The surface that this nanobody covered on its target, a bacterial FeS-binding protein, took in one face of a helix, the neighboring strands and the loop at the end of the chain. Acidic side chains lined the helix, with a hydrophobic patch beside them.

Target sequence: MSNVRIHLTFPDIESRKPVIYEMGKTYNVITNIRRADMTEKTGWMDLEISGSDVDIDKAIDYLKNKKIMVSPIEGDVIE

Starting nanobody: QVQLVESGGGLVQAGGSLRLSCAASRSDILFWRMGWYRQAPGKQRELVADIRITGSANYADSVKGRFTIARDNAKNTAYLQMNSLKPEDTAVYYCNARSSSSPENQLWGQGTQVTVSS

All structures and binding effects described here were computed, and only experiments could confirm them. Residues are numbered sequentially along each chain, with no antibody numbering scheme.

At the start, the binder's F31 in CDR1 lay against the target's I6, I60, V70, S71 and P72. CDR2 and CDR3 met the helix aspartates D53, D57 and D61, while the backbone of framework residues R71 and N73 hydrogen-bonded to that of the target's I78 and D76. Each round altered the working design, the best one found up to that point.

## Round 1: positions 54, 56 and 101

With T54R and S56R in CDR2 and S101Y in CDR3, computed binding went down. The binder's T54 and S56 had hydrogen-bonded to the target's D53, and its S101 to D61. Arginine might seem a natural partner for aspartate, but the variant could not be placed reliably on the target. Trading small hydroxyl side chains for bulky ones may have crowded the helix, though no single change could be blamed.

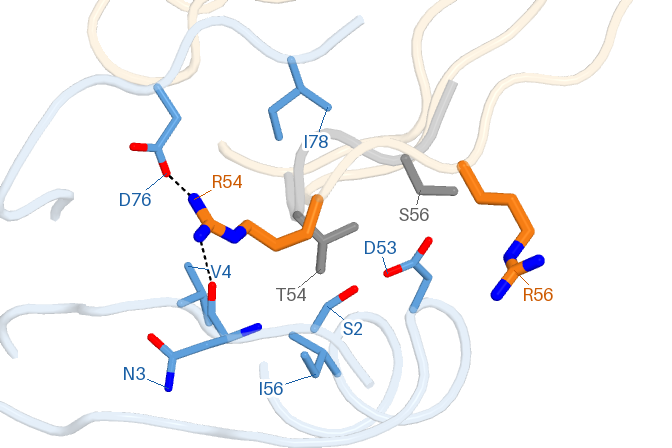
T54R and S56R near the target's S2, D53 and I56, with old side chains in gray, new ones in orange and target residues in blue. Here and below, any dashes link polar atoms that lie close in one sampled model; the discussion ignores those that don't recur across predictions.

## Round 2: position 53

I53R in CDR2 made the nanobody less likely to bind, by the model. The isoleucine had rested against the target's I60, and with arginine no dependable binding arrangement emerged. A long, charged side chain was probably ill suited to this hydrophobic spot, despite the aspartates nearby.

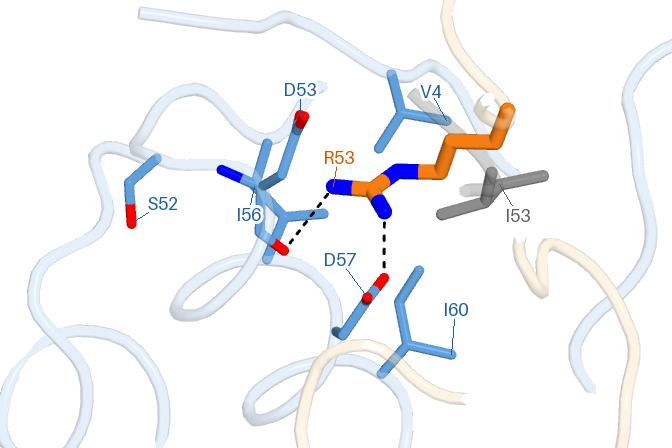
I53R with the target's V4, D53, I56, D57 and I60.

## Round 3: positions 31, 52 and 99

Predicted affinity fell when F31L, R52E and S99K were combined, and the variant's position on the target became uncertain. Leucine offered less surface to the hydrophobic patch than the binder's F31 had. Glutamate put a negative charge where R52 had formed a salt bridge with the target's D57, while S99 had only grazed the target's D61. The first two changes were plausible liabilities, but their effects could not be separated.

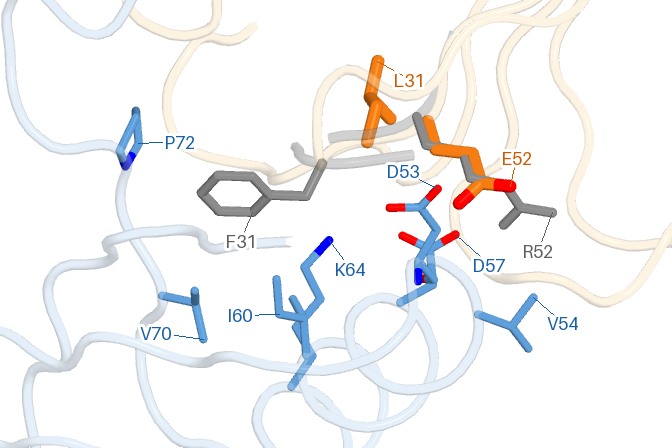
F31L and R52E laid onto the earlier design's pose, near the target's D53, D57, I60, V70 and P72.

## Round 4: position 54

T54M alone weakened predicted binding. The threonine had nestled against the target's S2, D53 and I56 and hydrogen-bonded to D53. Methionine is longer and has no hydroxyl, and either difference could explain why no convincing complex formed.

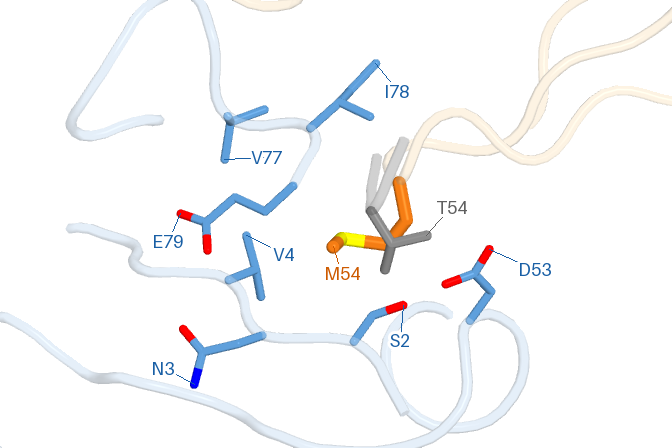
T54M with the target's S2, V4, D53 and I78.

## Round 5: position 53

After I53G, computed binding stayed about level. Glycine gave up the contact with the target's I60 and merely brushed D57, and the binder's D72 left the target's V77. In CDR1, however, D28 gained a backbone hydrogen bond to the target's K64, and L30 reached the target's S71. The isoleucine side chain thus seemed dispensable, but the starting sequence remained the working design.

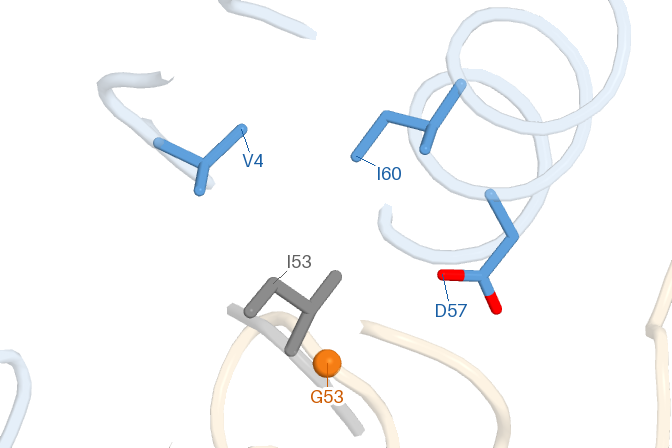
I53G with the target's V4, D57 and I60.

## Round 6: positions 30, 54 and 101

The combination of L30D, T54M and S101Y was less likely to bind, by the model, and had no trustworthy placement. The binder's L30 had bonded to the target's K64 through its backbone, which aspartate could in principle also do. The other changes removed the hydroxyls facing the target's D53 and D61. Since T54M had already lowered predicted binding alone, little could be learned about its companions.

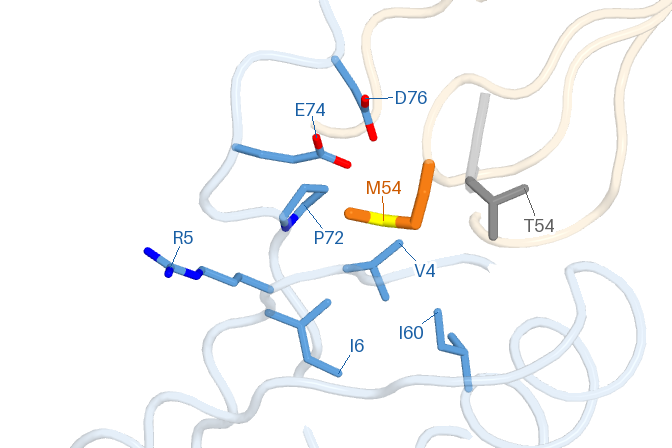
T54M with the target's V4, R5, I6, I60 and D76.

## Round 7: position 52

With R52F in CDR2, predicted affinity rose sharply. The arginine had lain against the target's D53 and formed a salt bridge with D57; phenylalanine instead covered D53, V54 and D57. The binder's S56 gained a hydrogen bond to the target's S2. Meanwhile its T54 stopped packing against D53, its D72 left V77, and its S101 lost the backbone hydrogen bond to D61.

An exposed salt bridge often contributes little, because both partners must shed water to form it. A flat ring over the target's V54 and the carbon atoms of the aspartates may have buried surface at lower cost. R52F entered the working design.

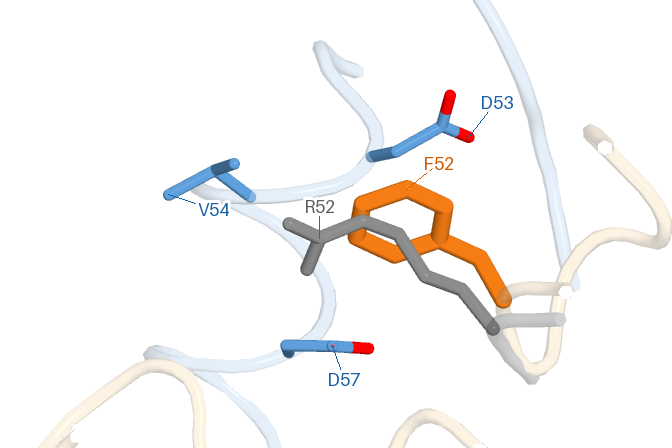
R52F with the target's D53, V54 and D57.

## Round 8: position 100

Computed binding went down steeply with S100Y in CDR3. The serine had sat against the target's D57 and hydrogen-bonded to it, whereas the tyrosine variant found no reliable fit. Tyrosine also has a hydroxyl, but at the far end of a ring, probably too distant from the backbone to make the same bond.

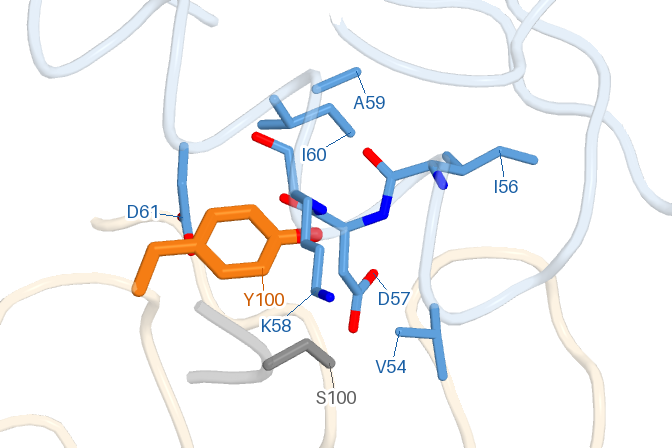
S100Y laid onto the earlier design's pose, near the target's V54, D57, K58 and D61.

## Round 9: position 32

W32R in CDR1 gave weaker predicted binding. The tryptophan had scarcely met the target's D61 and K64, while arginine formed salt bridges with D57 and D61 and lay against I60 and D61. The whole binder shifted, however. Its L30 gained contacts with the target's V70 and S71, and its I53 with I60, but F31 came away from V70, S71 and P72. The new charge pairs apparently did not repay the displacement of that ring.

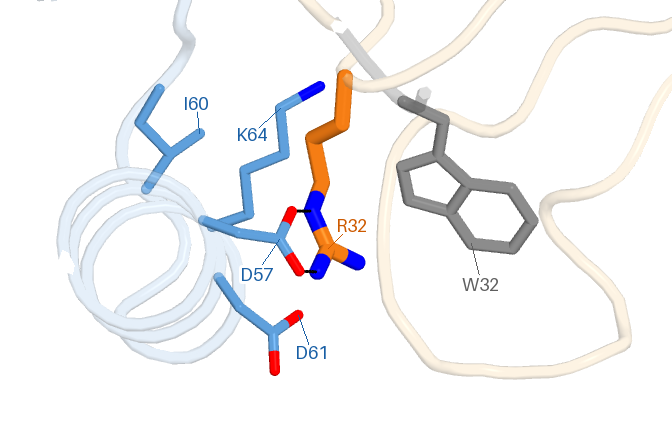
W32R with the target's D57, I60, D61 and K64.

## Round 10: position 56

Predicted affinity fell with S56H in CDR2. The serine had hydrogen-bonded to both S2 and D53 of the target. Histidine kept the bond to D53 and packed against it, but lost S2, suggesting that a small hydroxyl was better shaped to link the two.

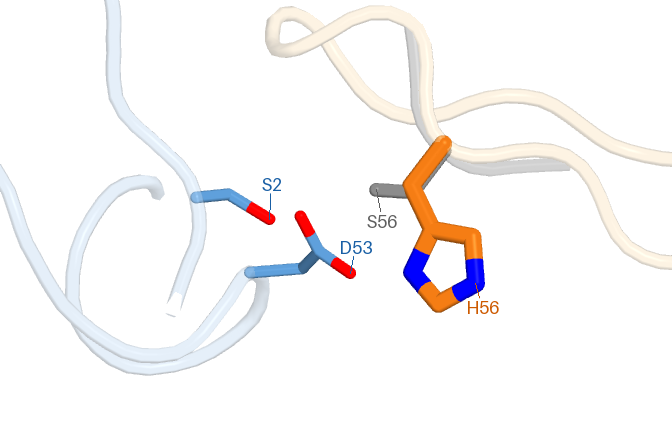
S56H with the target's S2 and D53.

## Round 11: position 32

W32Y left the nanobody far less likely to bind, by the model, with no credible placement. The tryptophan's faint contacts with the target's D61 and K64 did not explain so large a loss. Since arginine here had shifted the binder, W32 may have helped to shape the nanobody's own loops.

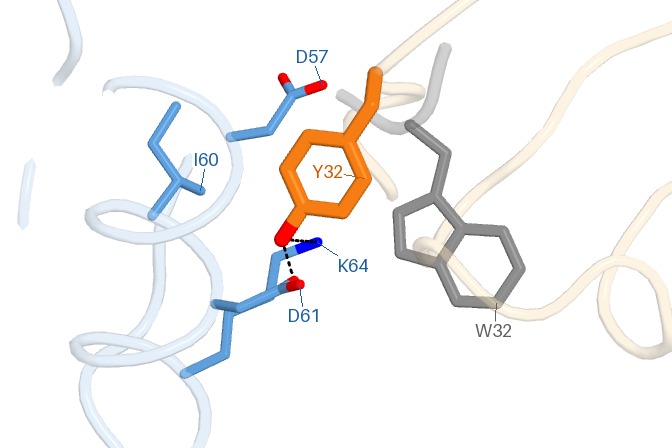
W32Y with the target's D57, I60, D61 and K64.

## Round 12: position 54

Predicted binding was much weaker after T54Y. The threonine had fitted against the target's S2 and I56 while bonding to D53, and the tyrosine variant could not be positioned with any certainty. As with methionine, the larger side chain probably lacked room.

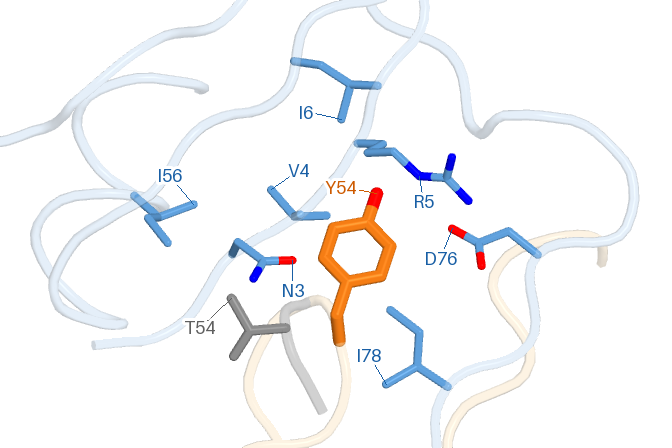
T54Y laid onto the earlier design's pose, near the target's N3, V4, I56 and I78.

## Round 13: positions 31, 100 and 101

F31W, S100L and S101N together sent computed binding down. Tryptophan retained the target's V70, S71 and P72 and bonded to the V70 backbone, but lost I6 and I60. Leucine still touched the target's D57, without serine's hydrogen bond. Asparagine preserved the interactions with the target's D61 and added packing and a backbone hydrogen bond at K58. The losses at binder positions 31 and 100 may have outweighed these gains, though none of the changes was tried alone.

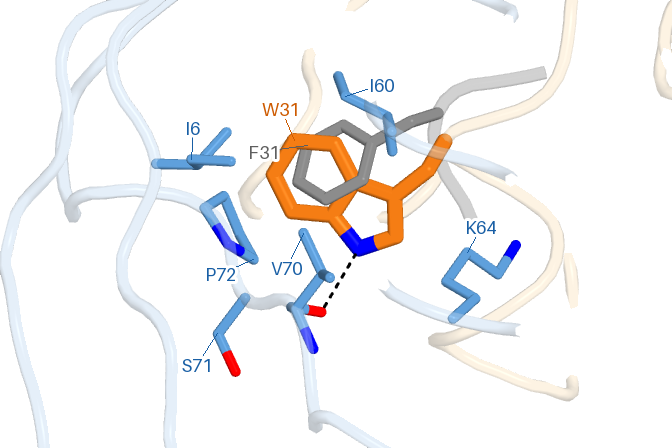
F31W with the target's I6, I60, V70, S71 and P72.

## Round 14: position 53

With I53V, computed binding went up. In the working design, the isoleucine had only skimmed the target's V4, I56, D57, I60 and I78. Valine, one carbon smaller, settled against V4, perhaps because it let CDR2 sit more snugly while keeping a hydrophobic contact. The change was carried forward.

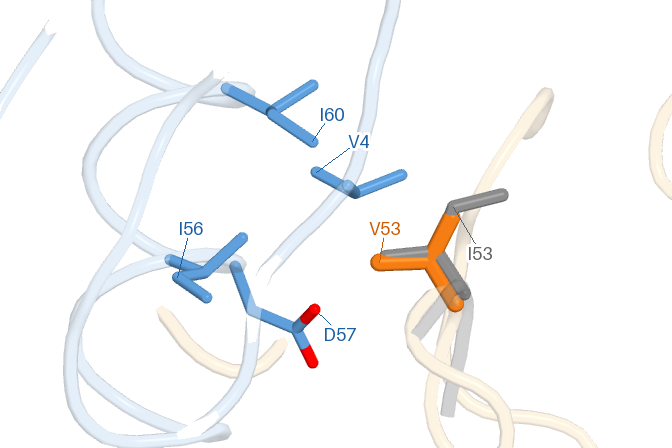
I53V with the target's V4, I56, D57 and I60.

## Round 15: position 56

S56H, now alongside the binder's V53, lowered predicted affinity again. Histidine once more held the target's D53 but not S2. Framework residue A70 gained contact with the target's E79, while V53 lost its hold on V4, so the larger side chain may also have nudged the rest of CDR2.

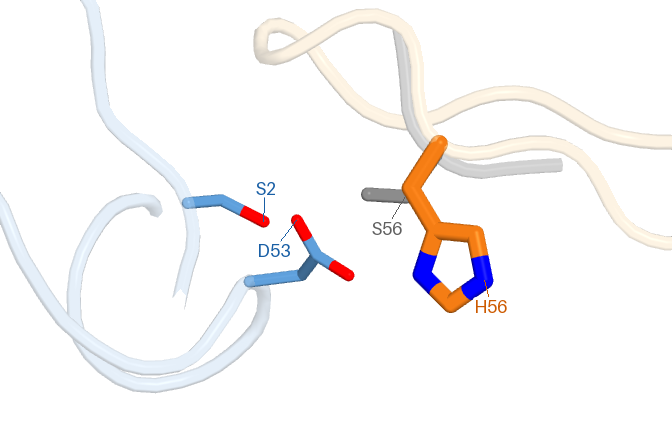
S56H beside the target's S2 and D53.

## Round 16: position 100

Introducing S100Y into the updated working design made predicted binding far weaker. This time the ring could be located, lying on the target's V54 and K58, and serine's interactions with D57 were gone. The binder's S99 also lost a hydrogen bond to the target's D61, although its A70 reached E79. The added packing seemed a poor exchange for CDR3's polar grip on the helix.

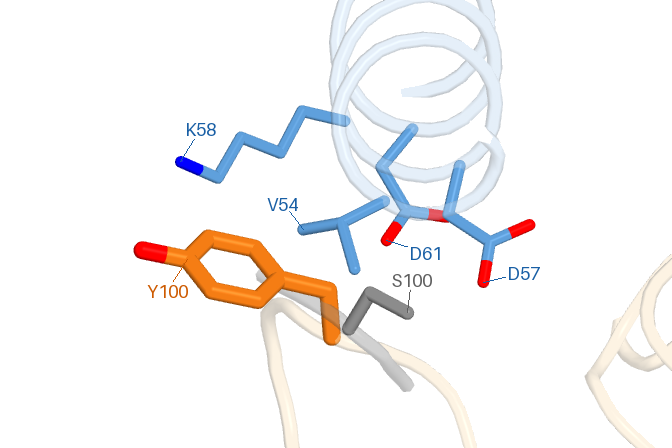
S100Y with the target's V54, D57, K58 and D61.

## Round 17: positions 53, 54 and 101

V53A, T54S and S101T together made the nanobody more likely to bind, by the model. Alanine still touched the target's V4. Serine kept the hydrogen bond to D53 while giving up packing on S2 and I56, and threonine preserved the interactions with D61. Elsewhere, the binder's F31 reached the target's V4, its A70 met E79, and its D72 regained V77. A slimmer CDR2 may have allowed a closer approach, but the credit belonged to the set, which was kept whole.

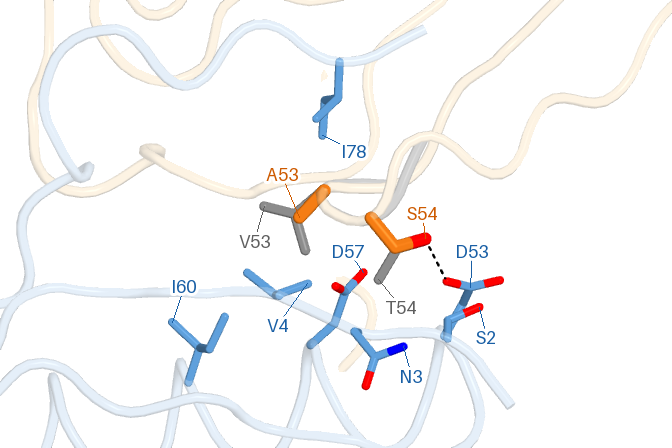
T54S and V53A with the target's S2, V4, D53, D57 and I60.

## What the target wanted from a binder

The best design overall was: QVQLVESGGGLVQAGGSLRLSCAASRSDILFWRMGWYRQAPGKQRELVADIFASGSANYADSVKGRFTIARDNAKNTAYLQMNSLKPEDTAVYYCNARSSTSPENQLWGQGTQVTVSS

It differed from the start by R52F, I53A, T54S and S101T. Its predicted binding was far stronger, though confidence in the modelled interface was only moderate.

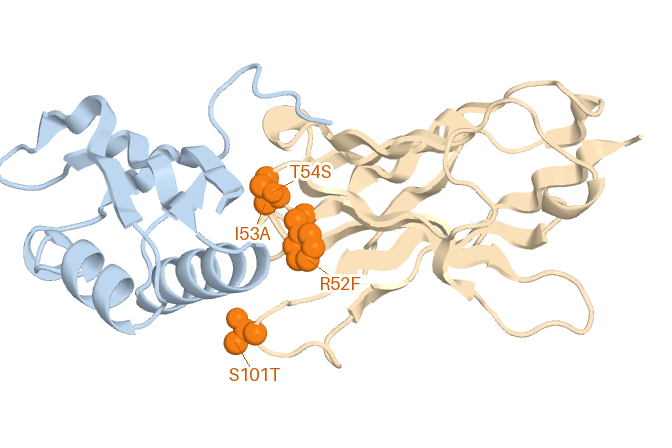
The final complex, with the target in pale blue, the binder in pale orange and the side chains that differ from the start as orange spheres.

The predictions favored an aromatic ring at binder position 52, over the target's D53 and V54, and a small nonpolar residue at binder position 53, against V4. The binder's F31 covered the hydrophobic patch of V4, I6, I60, V70 and P72, although its replacements were tested only in combinations. Its W32 was best left in place despite making little contact.

Along the acidic helix, the predictions favored short hydroxyl side chains: the binder's S54 and S56 for the target's D53, S100 for D57, and T101 for D61. Backbone hydrogen bonds from CDR1 to the target's K64, and from framework residue R71 to the target's I78, completed the interface.

The changes to avoid were bulky side chains at binder positions 54, 56 and 100, and positive charge added simply because the surface was acidic. Every variant that introduced arginine or lysine had weaker predicted binding, while the largest computed gain came from exchanging a salt bridge for a ring.